The target was a bacterial homing endonuclease LAGLIDADG domain-containing protein.

Target sequence: MQGNKTLVNAPEDKVFWVHDGPKLRNLVDLRDLLQGLKESMFKFHVSEAKNDFANWINDVLGEAELAKKLRKIKSKRYTFKALNNYLVDHFGV

Starting nanobody, numbered sequentially along the chain: QVQLVESGGGLVQAEGSLRLSCLVSGDSLNIYEMGWYRQAPGKQREFVARIKSNGDIEYADSVRGRFTISKDNSKKTLYLQMGSLQPEDTAVYYCRLQGYLVYWGQGTQVTVSS

Co-folded model of the target and the binder:
């Protein structure tokens, strides 16, 4: 079976506001962000205590499996890899 | 989930003072910005004051010098001290927090009589 789920866009009032950065509407926007995001800005959102991206993915985009995977990762590089693999495998993008 | 509850509104005489409070409750937050907005009848909601994550404070021109925004992190409370109130300040005042999501309170009514 194809892993071609349709991307969900966050409602306008629940878009992700990157600190000192753009707004994100969906998982593809997050993947694009991670390629160029400064390490300091990544660490602002992902720390030992919390993962803002994972929280948003779970609570707004409804991708609980992905959120669970990302909570285990503290590296920007590995976060990108996990997100990209998930998008390719489940959404075909 | 973050919840915001404003209090401290009411009826006050022109030239009087009020202090609004916004109690923040819920999960741990990386808040970039905390602020106050207001909406008078028939008007769009407008910016009043904000504190940015770096501590910088901004005021709308119409309130500069009369209002003071502050916060108490130990009480998880944002304040707006309003002085020299005028009838034009009559509005519902809303607390707004911005982290990776934006949160609004339900508002508190401020009515300034002449």
């Amino acid at each position: 079976m194809q892993g071609n789920k349709t991307l969900v866009n966050a409602p306008e009032d629940k878009v992700f506001w990157v600190h000192d950065g753009p707004k994100l509407r969906n998982l593809v926007d997050l993947r694009d962000l991670l390629q160029g995001l400064k390490e300091s800005m990544f660490k602002f959102h992902v720390s030992e205590a919390k993962n803002d991206f994972a929280n948003w993915i779970n609570d707004v985009l409804g991708e609980a499996e992905l959120a669970k995977k990302l909570r285990k990762i503290k590296s920007k590089r590995y976060t990108f890899k996990a997100l990209n693999n998930y998008l390719v495998d489940h959404f075909g993008v | 989930q973050v919840q915001l509850v404003e209090s401290g509104g009411g009826l006050v005489q022109a030239e009087g003072s009020l202090r609004l409070s916004c109690l923040v409750s819920g999960d741990s937050l990386n808040i970039y910005e905390m602020g106050w907005y207001r909406q008078a009848p028939g008007k769009q909601r407008e910016f009043v004051a904000r504190i940015k994550s770096n501590g910088d404070i901004e005021y709308a021109d119409s309130v500069r010098g009369r209002f003071t925004i502050s916060k108490d992190n130990s009480k998880k409370t944002l304040y707006l001290q309003m002085g020299s109130l005028q009838p034009e300040d009559t509005a519902v005042y809303y607390c707004r927090l911005q982290g990776y999501l934006v949160y609004w309170g339900q508002g508190t009514q401020v009515t300034v009589s002449s």

All structures and changes in binding reported here were predicted by computation rather than measured.

In round 1, variant N30Y/L101W had lower predicted affinity than the starting design, which remained the parent. In CDR1, Asn30 had packed against target Phe44 and hydrogen-bonded to its backbone; tyrosine lay against Phe44 and His19 without that bond. In CDR3, Leu101 had rested on target Lys14, whereas tryptophan also reached Phe16, Asn55, Trp56 and Val60. The pose shifted, and binder Tyr32 exchanged its hydrogen bond to the target Trp17 backbone for one to His19. The added aromatic surface apparently did not compensate for the lost backbone bonds.

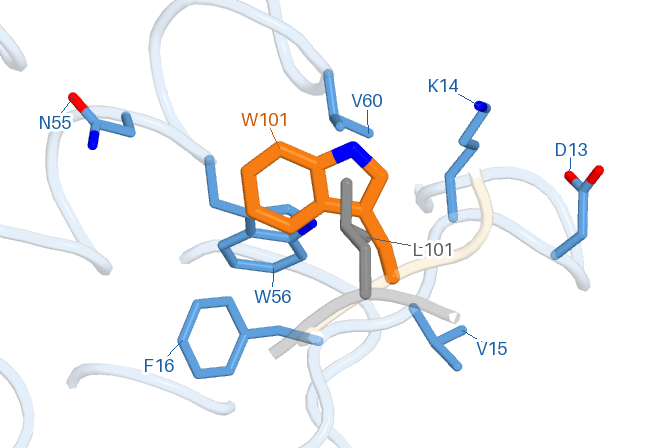
L101W near target Lys14, Phe16 and Trp56, with the old side chain gray, the new one orange and target residues blue. These views use one predicted model apiece and draw its polar contacts as dashes; some don't hold up in repeat predictions, and the text doesn't count them.

Round 2 combined Q98S and L101T in CDR3, and predicted binding deteriorated sharply. Gln98 had lain against target Trp17, and Leu101 against Lys14. The variant could not be placed reliably, but both replacements were shorter and may have fallen short of these partners.

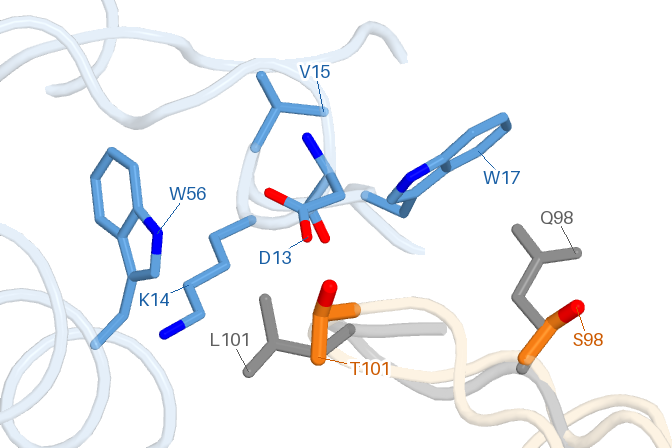
Q98S and L101T overlaid on the parent pose, near target Lys14 and Trp17.

In round 3, G99A with Y100T greatly reduced modelled target engagement and left no dependable pose. Gly99 had only grazed target Trp17. Tyr100, however, had packed against target Phe16, Asp52 and Trp56 while forming a backbone-to-backbone hydrogen bond with Trp17, on a strand. Threonine probably could not fill the ring's place, although the alanine may also have contributed.

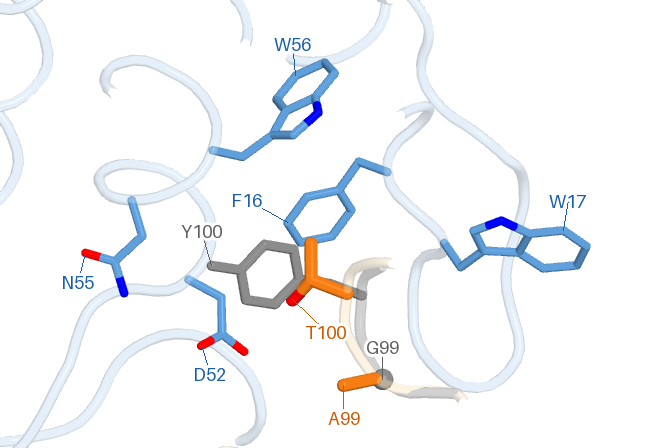
G99A and Y100T overlaid on the parent pose, near target Phe16, Trp17, Asp52 and Trp56.

With Y100L and L101Q in round 4, the complex was predicted to be far less stable, and its geometry was uncertain. Leucine kept position 100 hydrophobic but lacked a flat ring to set against target Phe16 and Trp56. Glutamine also made the side chain facing target Lys14 more polar.

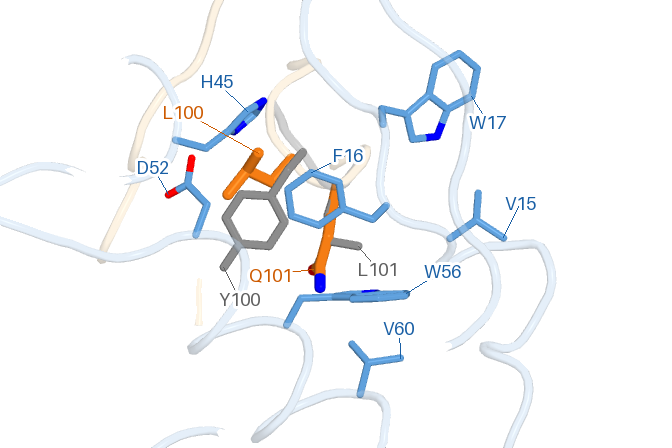
Y100L and L101Q overlaid on the parent pose, near target Phe16, Trp56 and Val60.

The round 5 variant, Y100D/V102H, had much lower predicted affinity and no trustworthy pose. Val102, in CDR3, had made only marginal contact with target Trp17. Aspartate at position 100 would bring a negative charge beside target Asp52 and its aromatic neighbors, a plausible penalty that could not be separated from the histidine's effect.

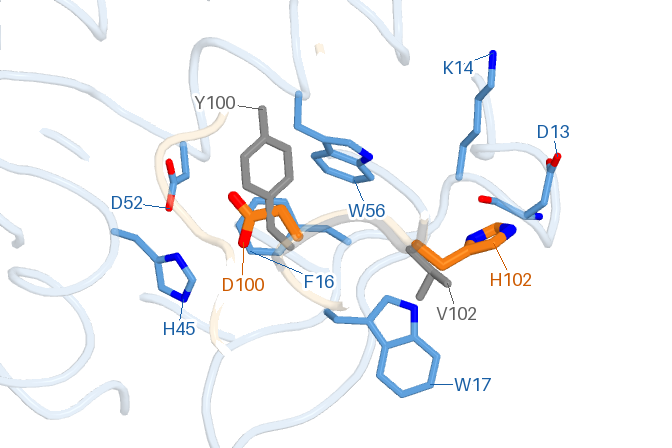
Y100D and V102H overlaid on the parent pose, near target Phe16, Trp17, Asp52 and Trp56.

Round 6 introduced G99R alone, and predicted binding improved. Where glycine had merely brushed target Trp17, the long, positively charged arginine formed a salt bridge with Asp52 on a target helix. Binder Leu29 and Asn30 also gained packing against target Lys50. Charge complementarity and closer CDR1 contact probably both helped, and this variant became the parent.

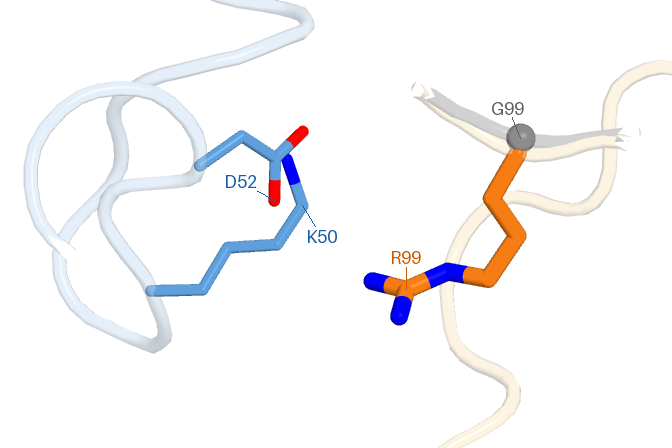
G99R with target Lys50 and Asp52.

In round 7, N30G reduced modelled engagement severely. Asn30 had packed against target Phe44 and Lys50 and hydrogen-bonded to the latter; glycine made no persistent contact. The binder also lost the packing of Leu29 on Lys50 and the hydrogen bonds from Tyr32 to the Trp17 backbone and from Gln1 to target Asp59. In this parent, the asparagine appeared to hold CDR1 in place.

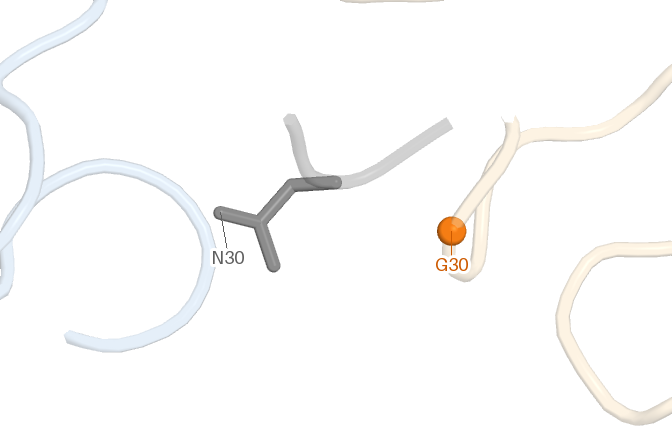
N30G with the parent overlaid on the variant's pose and no target residue close enough to draw.

When N30G was paired with the CDR2 substitution E58N in round 8, the predicted complex was again far less stable than the parent's. Position 58 had no lasting target contact as either residue. The same interactions disappeared as in round 7, suggesting that the glycine accounted for the loss.

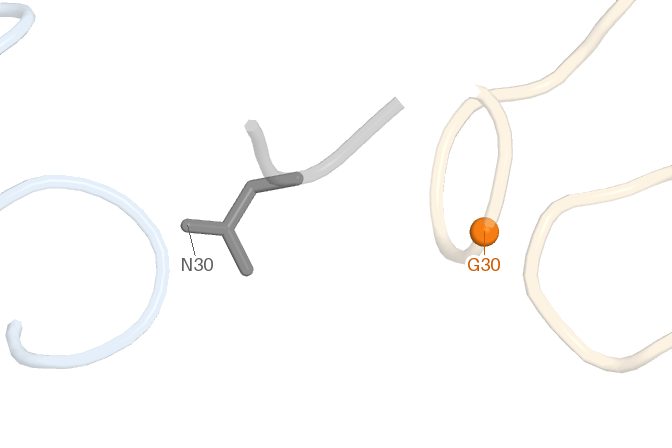
N30G from the N30G/E58N variant, with the parent overlaid on the new pose and no target residue within drawing range.

In round 9, the CDR1 variant Y32Q/M34I had predicted affinity similar to the parent's and was not carried forward. Tyr32 had packed against target Trp17, His19, Phe44 and His45. Glutamine retained the His19 and Phe44 packing and the hydrogen bond to the Trp17 backbone, so the ring seemed dispensable. Neither methionine nor isoleucine at position 34 engaged the target steadily, and the bond from binder Gln1 to target Asp59 was lost.

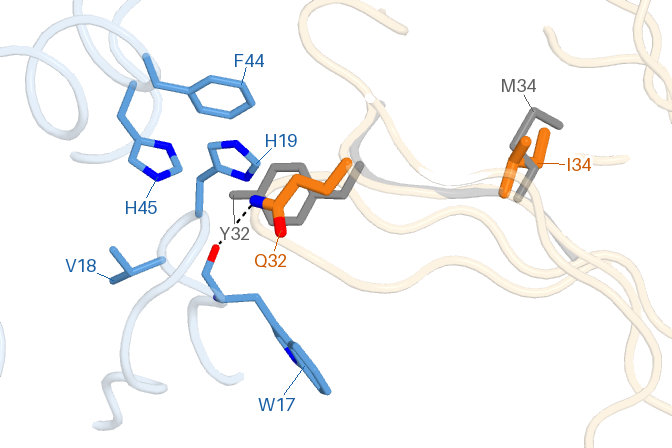
Y32Q and M34I with target Trp17, His19, Phe44 and His45.

Round 10 combined L29S with Y32Q, and predicted binding improved. Gln32 made the same contacts as in round 9, and Ser29, like the leucine before it, lay against Lys50 in a target loop. Binder Tyr100 additionally reached target Asn55. A small polar residue may have suited the lysine better, although neither substitution was tested alone. Both were carried into the new parent.

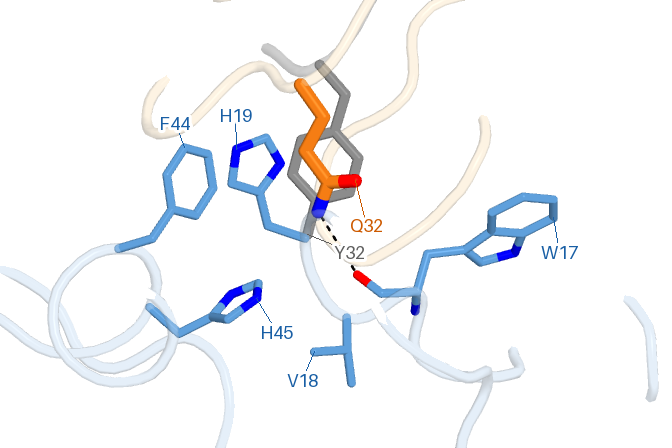
Y32Q with target Trp17, His19, Phe44 and His45.

In round 11, S53R with Q98H strongly reduced modelled engagement, and no reliable pose emerged. Ser53, in CDR2, had sat at the edge of target His19, while Gln98 had packed against Trp17. Either the much longer arginine or the less flexible histidine could have disturbed the fit.

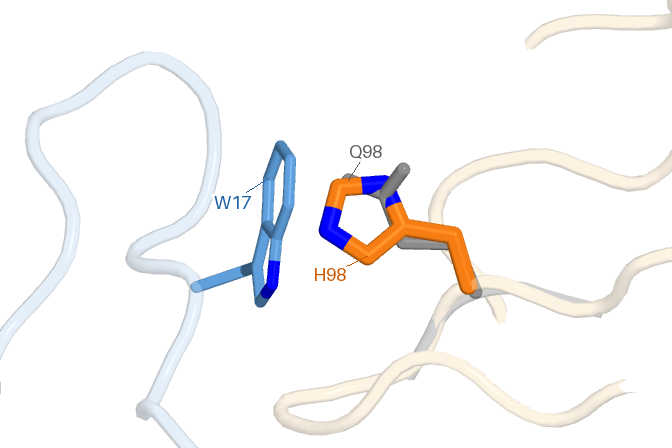
Q98H beside target Trp17.

With Q32R in round 12, the complex was predicted to be far less stable. Gln32 had bonded to the target Trp17 backbone while lying against His19 and Phe44. The variant's pose was unresolved, but since this site had accepted both tyrosine and glutamine, arginine's charge or shape was a likelier obstacle than bulk alone.

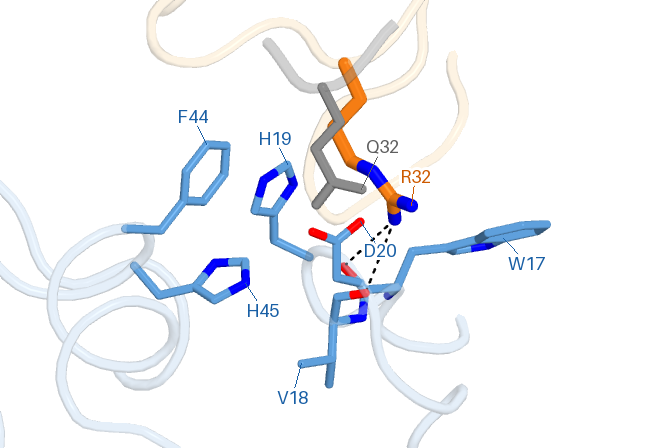
Q32R with target Trp17, His19, Asp20 and Phe44.

In round 13, variant S29F had lower predicted affinity than the parent. Phenylalanine packed against target Lys50 as serine had, but binder Tyr100 lost its contact with target Asn55. That contact had also been absent with Leu29, suggesting that a large hydrophobic residue here subtly altered how the binder sat.

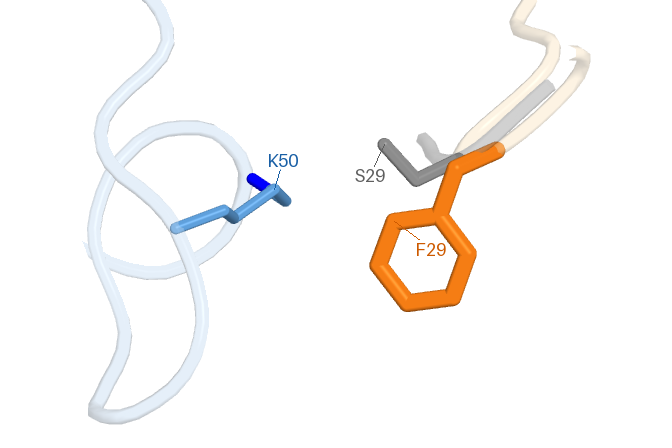
S29F beside target Lys50.

Round 14 combined N30M and Q98M, and predicted binding deteriorated. In this parent, Asn30 had hydrogen-bonded to target Asp52 and the Phe44 backbone; methionine packed against Phe44 and Lys50 but made neither bond. Met98 preserved the packing on target Trp17, and binder Gln32 gained a hydrogen bond to His19. Placing a bulky nonpolar residue among the asparagine's polar partners may have been costly, but the two effects were not separated.

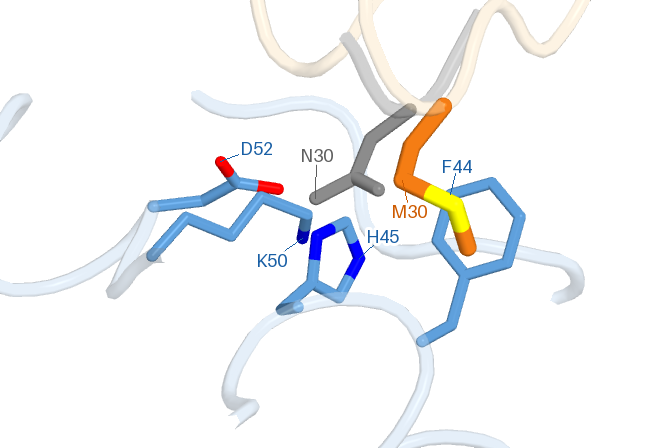
N30M with target Phe44, His45, Lys50 and Asp52.

In round 15, N30G with M34I improved modelled engagement, and the variant became the parent. Gly30 gave up the hydrogen bonds to target Phe44 and Asp52 and only skimmed Phe44 and Lys50, while Ile34 made no sustained target contact. The contacts did not explain the gain. Unlike in rounds 7 and 8, the glycine was accompanied by Ser29, Gln32 and Ile34, which may have let CDR1 settle differently.

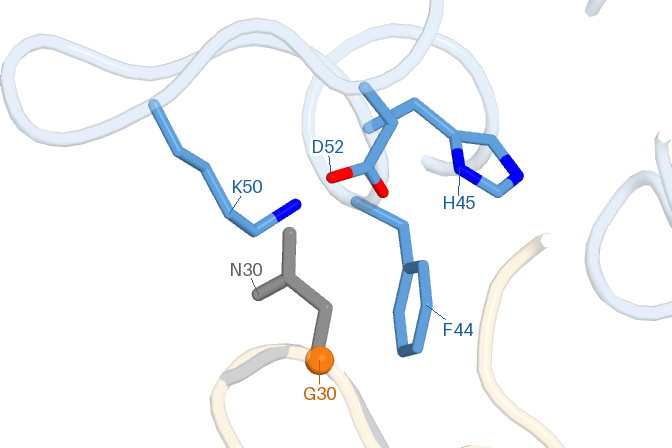
N30G with target Phe44, His45, Lys50 and Asp52.

With S28I in round 16, the complex was predicted to be about as stable as before, and the parent was retained. Neither residue at this CDR1 position made steady contact with the target, so the added hydrophobic surface apparently had nothing to pack against.

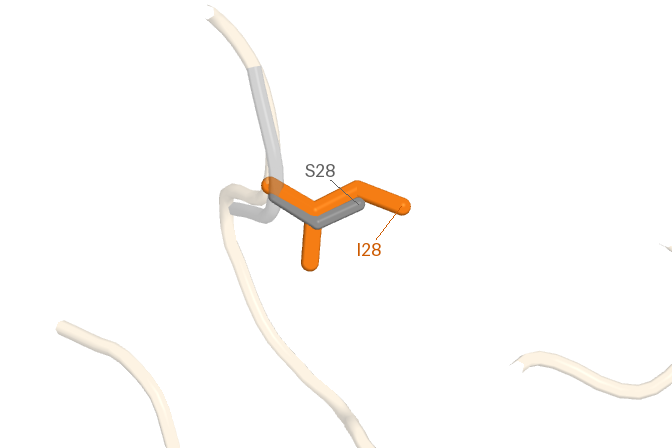
S28I, with no target residue near enough to draw.

The round 17 variant, R96W/Y100L, had far lower predicted affinity and could not be positioned with confidence. Arg96, in CDR3, had scarcely touched target Trp17, whereas Tyr100 had packed against Phe16, Asp52, Asn55 and Trp56. Loss of that ring was a likely cause, though tryptophan could also have crowded the base of the loop.

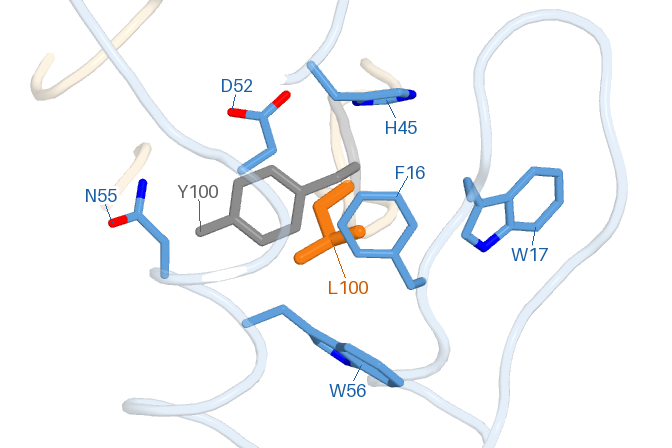
Y100L overlaid on the parent pose, near target Phe16, Asp52, Asn55 and Trp56.

Round 18 paired G30A with Y100L, and predicted binding deteriorated steeply, again without a credible pose. Alanine added only a methyl group where Gly30 had skirted target Phe44 and Lys50. It may have restricted the CDR1 backbone, but removal of the extensively packed Tyr100 ring seemed the larger disturbance.

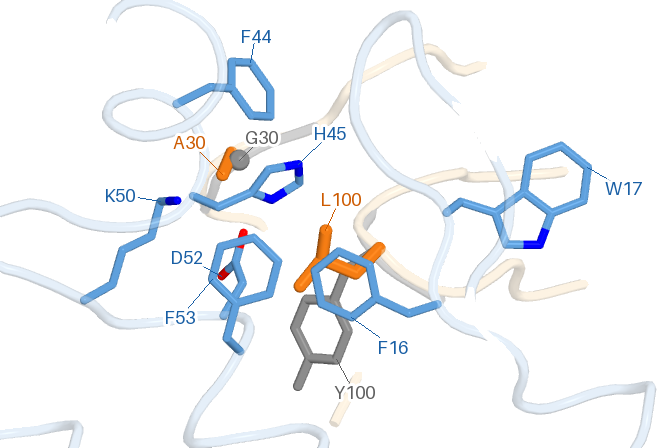
G30A and Y100L overlaid on the parent pose, near target Phe16, Phe44, Lys50 and Asp52.

In round 19, I31E with Y100L greatly reduced modelled engagement and left the pose undetermined. Ile31, in CDR1, had lightly touched target Phe44, an unpromising neighbor for a charged glutamate. Y100L had now accompanied a large loss with every partner substitution, implicating the missing tyrosine, although it was never changed alone.

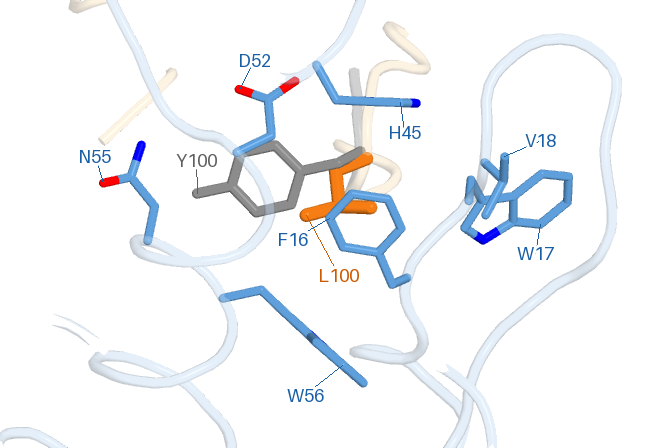
Y100L overlaid on the parent pose, near target Phe16, Trp17, Asp52 and Trp56.

The best design was the round 15 variant, carrying L29S, N30G, Y32Q, M34I and G99R. It had a confidently modelled interface and was predicted to bind far better than the starting nanobody.

Final sequence: QVQLVESGGGLVQAEGSLRLSCLVSGDSSGIQEIGWYRQAPGKQREFVARIKSNGDIEYADSVRGRFTISKDNSKKTLYLQMGSLQPEDTAVYYCRLQRYLVYWGQGTQVTVSS

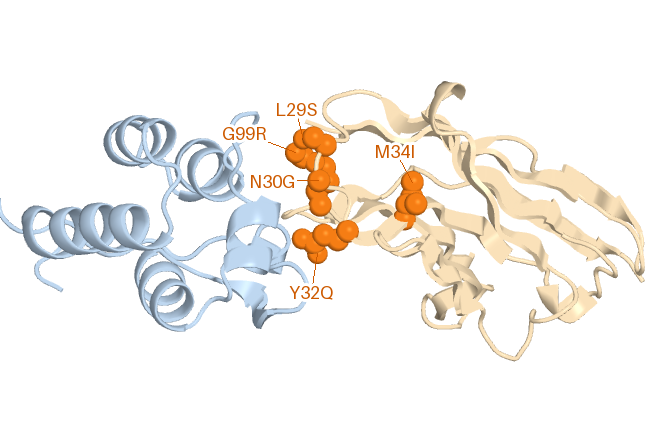
The final complex, with the target pale blue, the binder pale orange and side chains that differ from the start shown as orange spheres.

Overall, the predictions favored a binder organized around target Trp17. Binder Tyr100 and Gln32 hydrogen-bonded to its backbone, Gln98 and Val102 packed against it, and Leu101 rested on nearby Lys14. Position 100 appeared to need an aromatic ring against target Phe16, Asp52, Asn55 and Trp56, while position 32 suited a neutral hydrogen-bonding residue, glutamine or tyrosine, beside His19 and Phe44. Arginine was favored at position 99, although its salt bridge to target Asp52 was not among the final model's main contacts. A small residue was preferred at position 29, next to target Lys50. Position 30 depended on its surroundings, with asparagine favored in the earlier CDR1 and glycine alongside Ser29, Gln32 and Ile34.

The predictions argued against arginine at position 32 and phenylalanine at position 29. On the less direct evidence of paired substitutions, they also disfavored replacing Tyr100 with threonine, leucine or aspartate, altering Gln98 or Leu101, and placing a bulky residue at position 30.